# Changes to a minibinder against a Flavobacterium DUF6265 protein

The target, a DUF6265 domain-containing protein from Flavobacterium: MKKITLFFVLTILASCSDKANLTDANWLVGNWKQKLKGAEMTETWSVESDSALIAKSFVITTENDTVFAEHVRLVQRHGNLIYIVTAIGQNDDKPVEFALTSKSDKRFVFENPEHDYPSKIVYENYGDSLKATISGLKDGAEMSEDFPMKKVK

The starting 63-residue minibinder: MGIDFSELMKKLKLNRKGMSREKLELQIDITKQVMANSMSEKMKAELEEFFKEILKEWDEENQ

Computed backbone of the complex, before any changes:
């Protein structure tokens, strides 16, 4: 008599299960670079602990000026991954957290809908290269930026 | 990678006084490369006006 209602509830619960382990992200470990005109972007991932990876990201000009610097921690919490980014500065080093919302063998999606921009960060694994994509709404318009990087020694 | 455009623009405006014109132009070009790929035409125009204002302020300060 009430079997249709129970089936519907069970179907919804089964389709919401998603789990992540920090070891799924071990492919990030290494040195990644993108050449720009007059500068280079670098991102270096390393193991911080059993429960965290850390990255340092820079954009540095050919005259050795730093345009941009970030610190990232990717941490394991309660069966999920949290991407924690800090823009490096002396007075406003407030971190922003993005939770993993989707994953596959080669793709991680991190989101924070409460953050203005970006609200979404995607990492895609191409083996000897990766692509990081940031996206979200800025002043009511969709924006997106890709950062393709090659792995170096 | 979670670039905060507001912080990049703020840093560029504050640091302009300590730069040569050539260094300032290079950093503007790099900032454009980092920010440019999917902005609306309105946002592109606002960004260009912001950079023009920075260069104008630099010229006034170094005349």
């Amino acid at each position: 008599m009430k079997k249709i209602t129970l089936f519907f509830v069970l179907t919804i619960l089964a389709s919401c299960s998603d789990k992540a382990n920090l070891t799924d992200a071990n492919w990030l470990v290494g040195n990644w670079k993108q050449k720009l005109k007059g500068a280079e972007m670098t991102e270096t991932w390393s193991v911080e602990s059993d429960s965290a990876l850390i990255a340092k990201s820079f954009v540095i000009t050919t005259e050795n000026d730093t345009v941009f610097a970030e610190h990232v921690r990717l941490v394991q919490r309660h069966g999920n991954l949290i991407y924690i980014v800090t823009a490096i500065g002396q007075n406003d080093d407030k971190p922003v957290e993005f939770a993993l919302t989707s994953k596959s063998d080669k793709r991680f999606v991190f989101e924070n809908p409460e953050h203005d921009y970006p609200s979404k960060i995607v990492y895609e694994n191409y083996g000897d290269s990766l692509k990081a994509t940031i996206s979200g709404l800025k002043d009511g318009a969709e924006m997106s930026e890709d950062f393709p990087m090659k792995k170096v020694k | 990678m979670g670039i905060d455009f507001s912080e990049l623009m703020k840093k560029l405006k504050l640091n302009r006084k300590g730069m040569s014109r050539e260094k300032l132009e290079l950093q503007i070009d790099i900032t454009k490369q980092v920010m440019a790929n999917s902005m609306s035409e309105k946002m592109k125009a606002e960004l260009e006006e912001f950079f023009k204002e920075i260069l104008k302020e630099w010229d006034e300060e170094n005349q």

The site is mostly β-strands, with nonpolar target residues such as A39, M41, V67, F68 and F147 and loops bearing K37, E63 and D65. The binder meets it with its N-terminal loop and helices, notably along helix 2. All structures and effects here are computed by comparing predicted interfaces, and none is measured.

Each trial alters the best design so far, which stays in place unless a change is said to carry forward. Residues are the binder's unless marked as the target's.

## 1. S40→W

By the model's reckoning, S40→W gives a weaker binder than the starting design. S40 sits in the loop after helix 2 with no lasting target contact, and the tryptophan variant cannot be placed reliably. Lost side-chain contacts do not explain this, though the loop may tolerate bulk poorly.

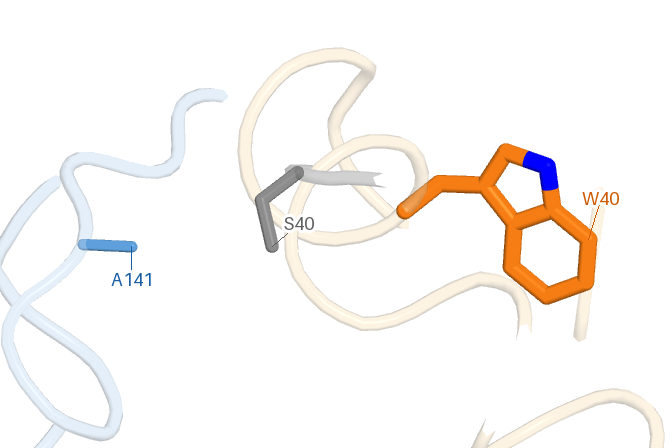
S40→W near target A141, overlaid on the earlier pose, with the old side chain gray, the new one orange and target residues blue. Throughout, dashed lines are the polar contacts of just the one model drawn; only those that persist from model to model count as bonds in the text.

## 2. I30→D

What I30→D does, in the prediction, is sharply reduce binding. I30, on helix 2, rests against target A39, T61 and V67, whereas the aspartate variant has no trustworthy pose. Burying a charge on this largely nonpolar patch is probably costly.

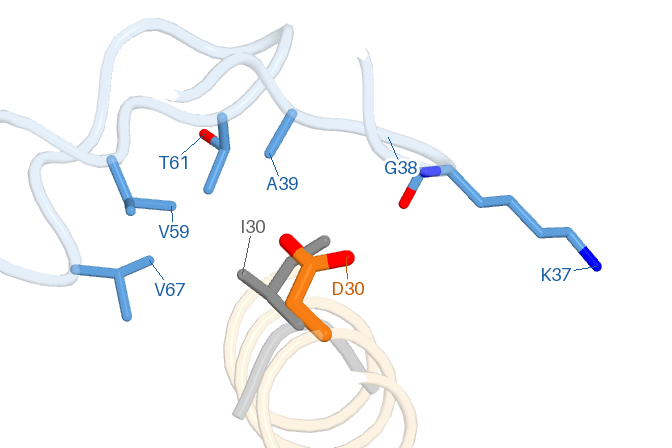
I30→D overlaid on the earlier pose, by target A39, T61 and V67.

## 3. K23→E

K23→E, compared with the best design so far, is predicted to reduce affinity. K23, on helix 2, forms a salt bridge with target D65. Glutamate leaves the pose uncertain, plausibly because it turns that attraction into repulsion.

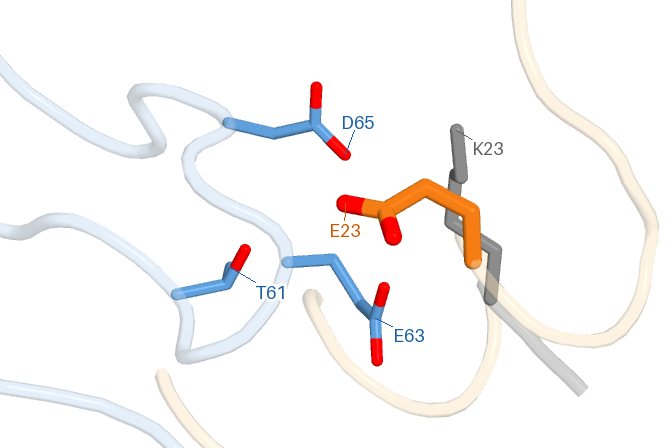
K23→E with target T61, E63 and D65.

## 4. Q27→Y

The model rates Q27→Y about as good a binder as the best design so far. On helix 2, Q27 only grazes target D65 and V67, while tyrosine lies against both. S6 gains a hydrogen bond to target K138, but I30 loses target V67, M39 loses target M143, and I3 loses its backbone bond to target E70. Gains and losses may cancel.

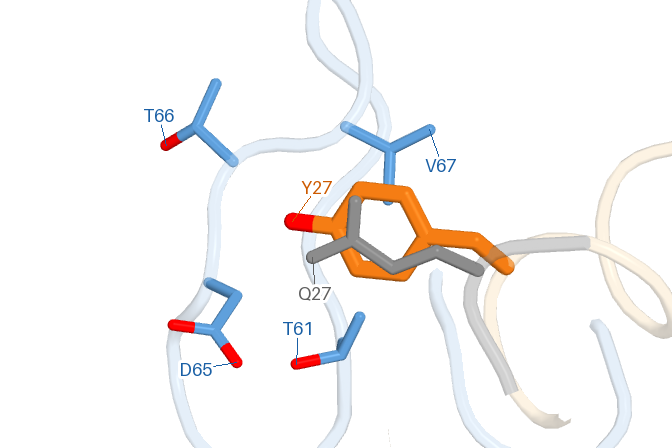
Q27→Y with target D65 and V67.

## 5. K23→E + Q27→N

The predicted effect of K23→E + Q27→N is to reduce binding. Both positions face target D65, and the variant's placement is unreliable. K23→E alone also fares worse, so the charge reversal could suffice, and little is learned about asparagine.

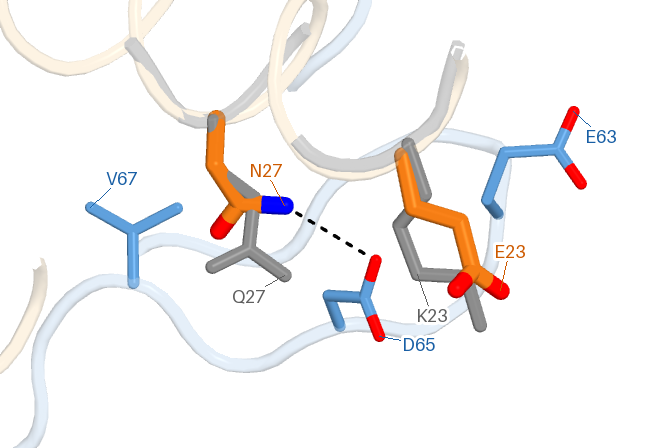
K23→E + Q27→N with target E63, D65 and V67.

## 6. M43→Q

M43→Q is expected to roughly preserve affinity. M43, on helix 3, leans on target K138 and M143, while glutamine keeps no regular contact. Among other shifts, D4 gains a salt bridge to target K138 but nears the like-charged target E145. The methionine appears dispensable.

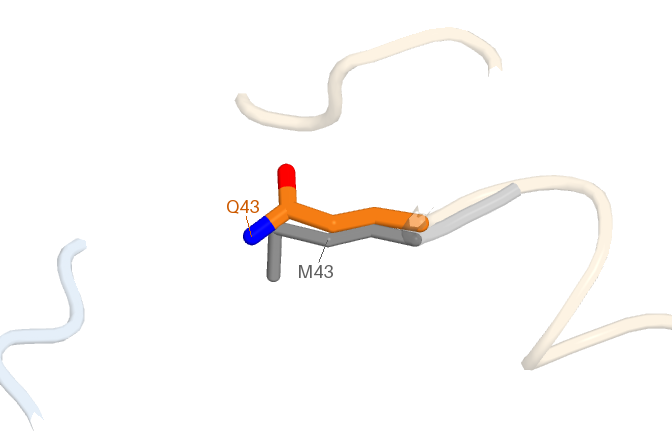
M43→Q, with the old binder overlaid on the new pose and no target residue close enough to draw.

## 7. S40→Y

By the model's reckoning, S40→Y binds far more weakly than the best design so far. As with tryptophan, no dependable pose emerges, although serine has no stable contact to lose. Large rings may disturb this loop or crowd the target.

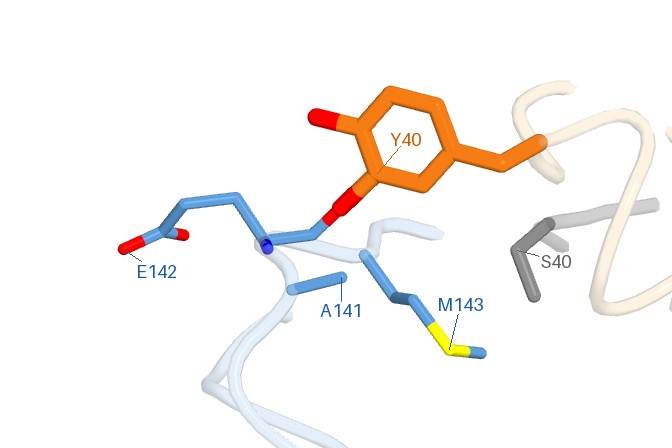
S40→Y with target A141, E142 and M143.

## 8. L26→T

In the prediction, L26→T leaves binding about as it was. L26, on helix 2, sits against target T61, which the shorter threonine hardly reaches. I3 also loses its backbone bond to target E70. Neither contact seems essential here.

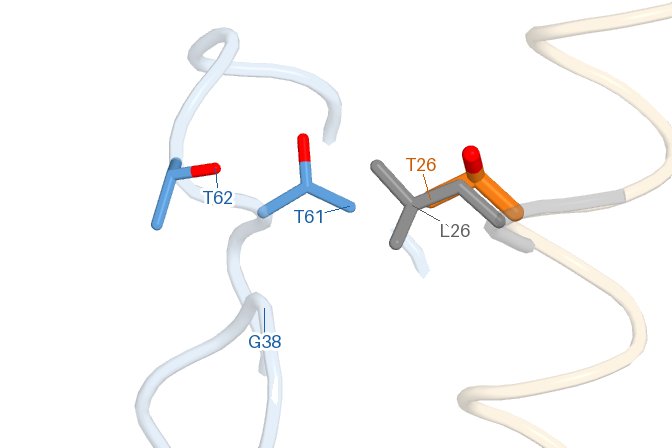
L26→T with target G38, T61 and T62.

## 9. I30→M

I30→M is predicted to reduce affinity greatly. The fit against target A39, T61 and V67 gives way to an uncertain pose. Methionine is nonpolar but longer than isoleucine, which suggests that shape matters here too.

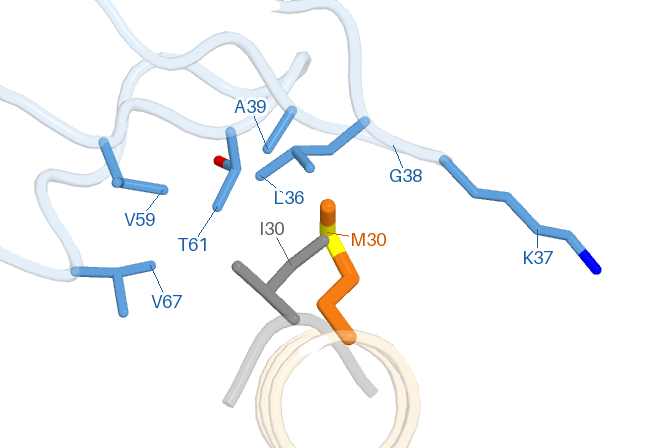
I30→M overlaid on the earlier pose, by target A39, T61 and V67.

## 10. I30→L + S38→Y

The model makes I30→L + S38→Y a far weaker binder than the best design so far, and cannot place it with confidence. Leucine moves the branch point of the side chain facing target A39 and V67. Tyrosine replaces the small helix 2 serine that hydrogen-bonds to the backbone of target S144. Either or both could be responsible.

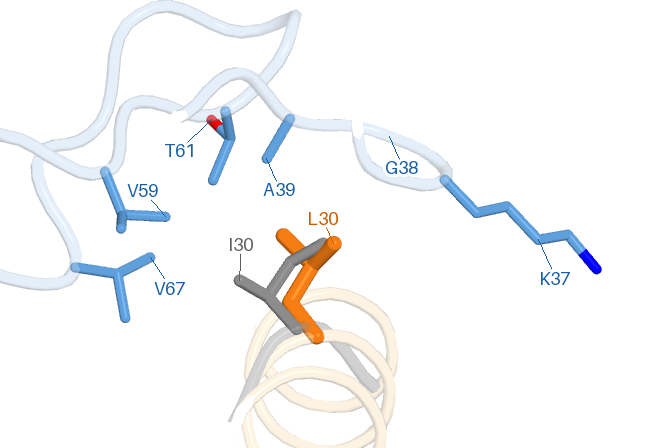
I30→L overlaid on the earlier pose, by target A39, T61 and V67.

## 11. N37→K

What N37→K does, as modelled, is leave binding essentially unchanged. N37, near the end of helix 2, makes a backbone hydrogen bond to target E145. Lysine only brushes that glutamate and forms no salt bridge. S38 gains a hydrogen bond to target S144, perhaps compensating.

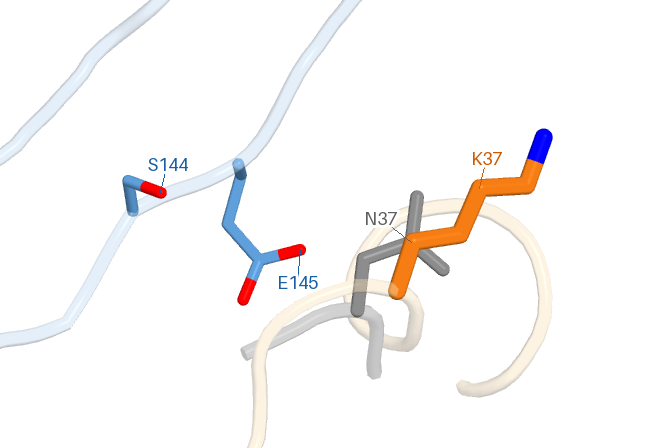
N37→K with target S144 and E145.

## 12. I30→N

I30→N, compared with the best design so far, is predicted to lower affinity steeply. Nonpolar contact with target A39 and V67 is again replaced by a doubtful pose. Asparagine is uncharged, so polarity alone may be enough to spoil this spot.

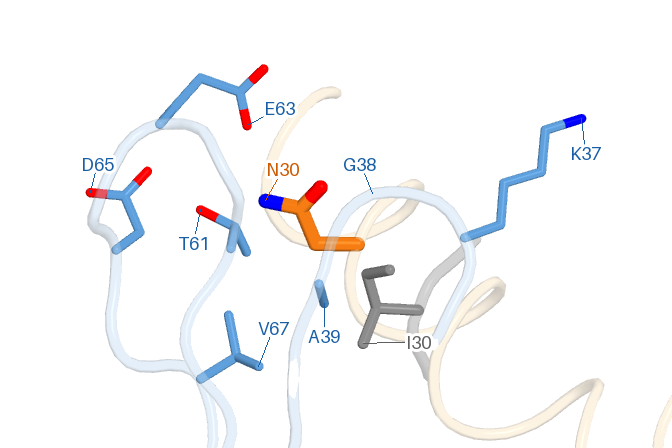
I30→N with target A39, T61 and V67.

## 13. I30→V

By the model's reckoning, I30→V is a stronger binder than the best design so far, and it carries forward. Valine keeps target A39 and V67 but gives up target T61, while L26 gains contact with target E63. It retains isoleucine's β-branch with one carbon fewer, which may let helix 2 settle more comfortably.

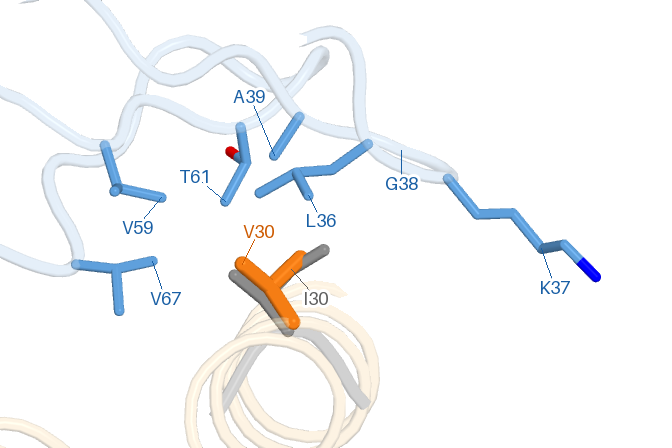
I30→V with target A39, T61 and V67.

## 14. Q27→N

The computed effect of Q27→N is to boost binding, and it joins V30 in the best design so far. In the V30 design, Q27 lies against target V67. Asparagine instead contacts target D65 and hydrogen-bonds to it. The shorter amide seems well placed for this bond, which tyrosine does not make.

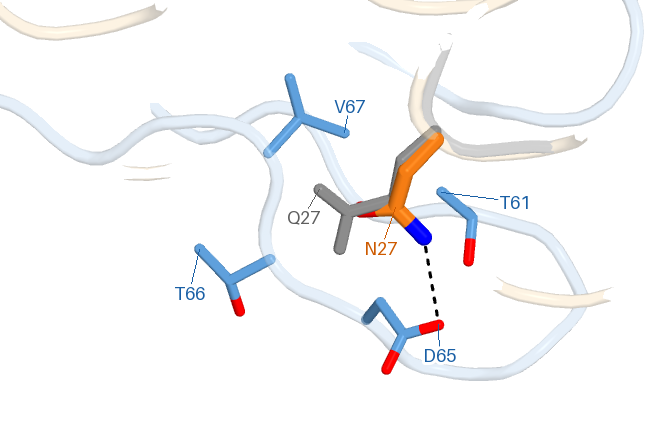
Q27→N with target D65 and V67.

## 15. K23→H + V34→L

K23→H + V34→L is predicted to enhance affinity, and both changes carry forward. Histidine stays against target E63 and D65, trading the salt bridge to the latter for a hydrogen bond. On helix 2, V34 only skims its neighbours in the preceding design, whereas leucine reaches firmly to target V59 and F147, plausibly filling nonpolar space. M1 and G2 also gain backbone bonds to target E70 and Q90, respectively, as I3 loses its own to target E70. Neither change is tested alone, so the credit cannot be divided.

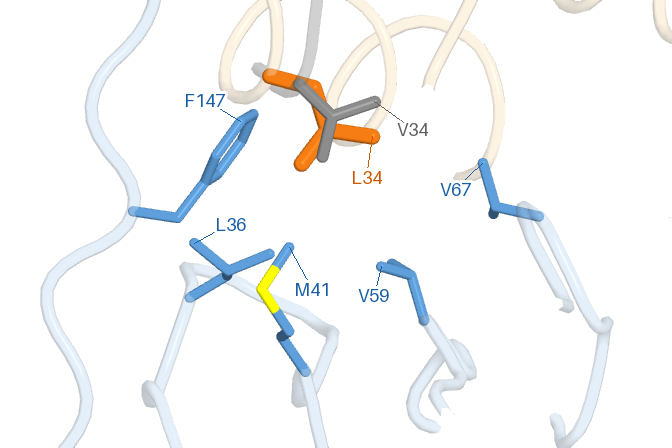
V34→L with target L36, M41, V59, V67 and F147.

## 16. M1→I + I3→M

The model finds M1→I + I3→M about equal in binding to the best design so far. In the N-terminal loop, I1 keeps target M41 and F147 and the backbone bonds to target Y83 and Y123, but loses target F68 and I134. M3 covers target F68 and F147 as I3 does, and takes over the backbone bond to target E70 from position 1. D4 loses its salt bridge to target K138. The preserved nonpolar contacts may explain the tolerance.

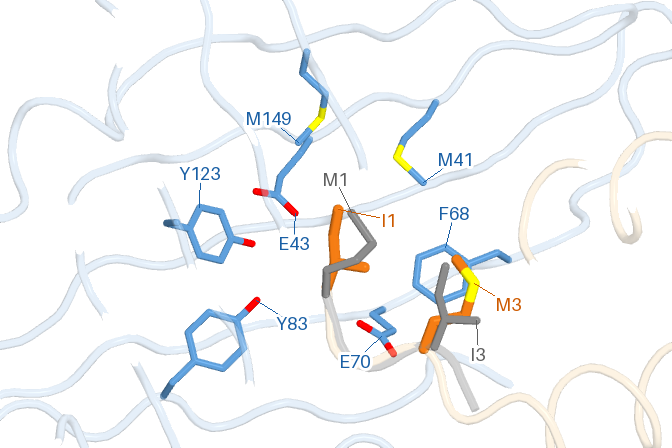
M1→I + I3→M with target M41, F68, E70, Y83 and Y123.

## 17. I3→M + L34→E

What I3→M + L34→E does, in the prediction, is severely reduce binding, leaving no reliable pose. I3 normally meets target F68 and F147, and L34 meets target V59 and F147. Since M3 is tolerated alongside I1, a charge at position 34 is the likelier cause, though it is not isolated.

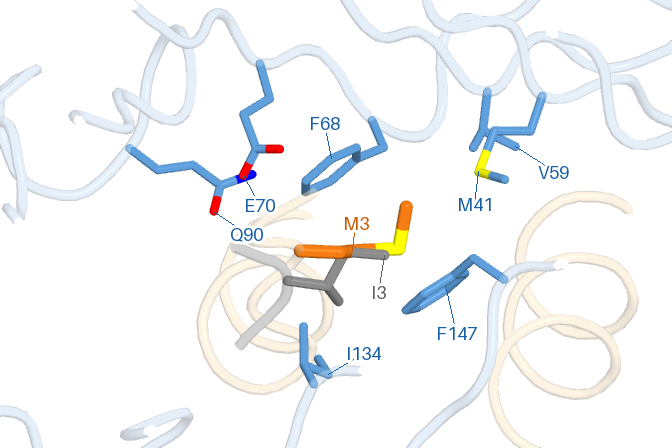
I3→M with target F68, E70 and F147.

## 18. H23→Y

H23→Y, compared with the best design so far, is expected to reduce affinity. Tyrosine still touches target E63 but loses both the contact and the hydrogen bond with target D65. F5 and S38 also lose interactions with target E145. Together with the glutamate result, this suggests position 23 needs to engage target D65.

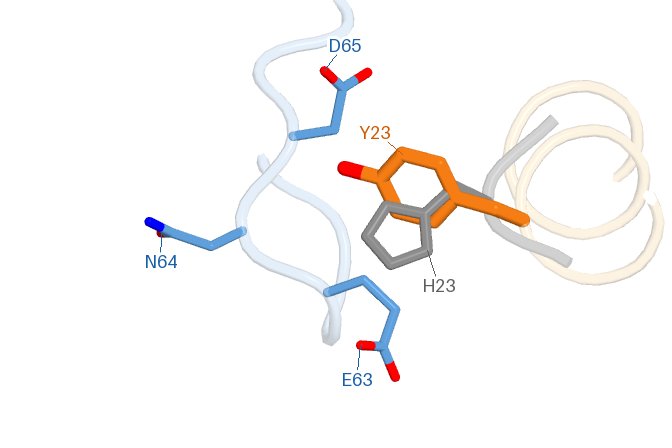
H23→Y with target E63, N64 and D65.

## 19. L26→Y

By the model's reckoning, L26→Y is a weaker binder than the best design so far. Tyrosine keeps leucine's contacts with target G38, T61 and E63 and adds a hydrogen bond to target T62, so local contacts do not explain the drop. The ring may shift the binder, since G2 and D4 lose backbone bonds to target Q90 and M1 loses target I134, despite gains elsewhere.

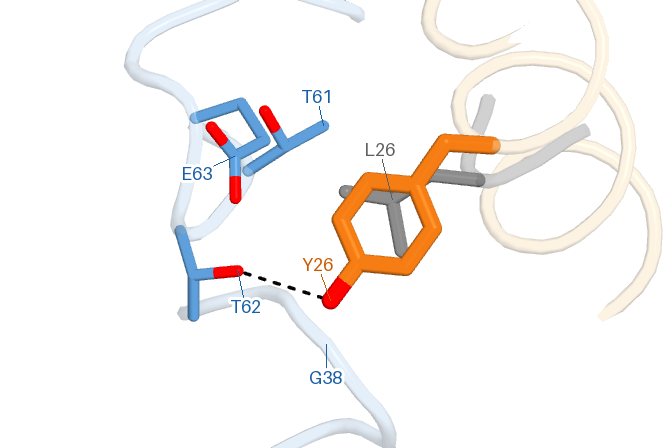
L26→Y with target G38, T61, T62 and E63.

## What the predictions favor

The best design overall carries K23→H + Q27→N + I30→V + V34→L. It has a confidently modelled interface and is predicted to bind far better than the start.

Its sequence: MGIDFSELMKKLKLNRKGMSREHLELNIDVTKQLMANSMSEKMKAELEEFFKEILKEWDEENQ

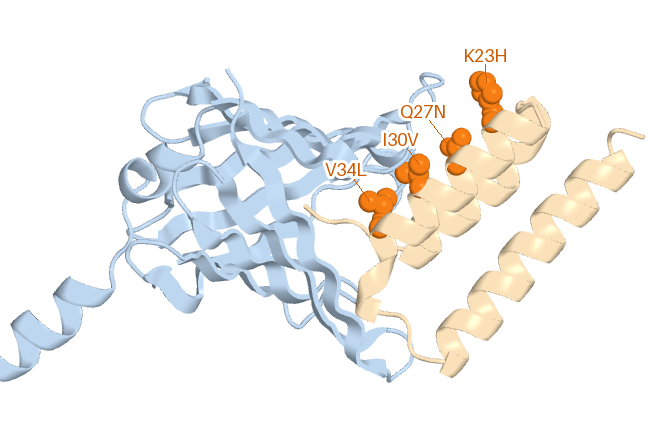
The final complex, with the target pale blue, the binder pale orange and side chains that differ from the start as orange spheres.

The predictions favor a closely fitted nonpolar face on helix 2. Position 30 wants a compact β-branched side chain against target A39 and V67, with valine the best tried. Leucine at 34 reaches target V59 and F147, though its benefit is seen only together with H23. Beside this face, H23 and N27 supply hydrogen bonds to target D65, while Q33 and S38 bond to the backbone at target K37 and S144.

At the N-terminus, nonpolar residues at 1 and 3 cover target M41, F68 and F147, and the backbone bonds to target E70, Y83 and Y123. Positions 37 and 43 tolerate the changes tried.

The predictions argue against polar or longer side chains at 30, glutamate at 23 and probably at 34, tyrosine at 23 or 26, and large aromatic rings at 40.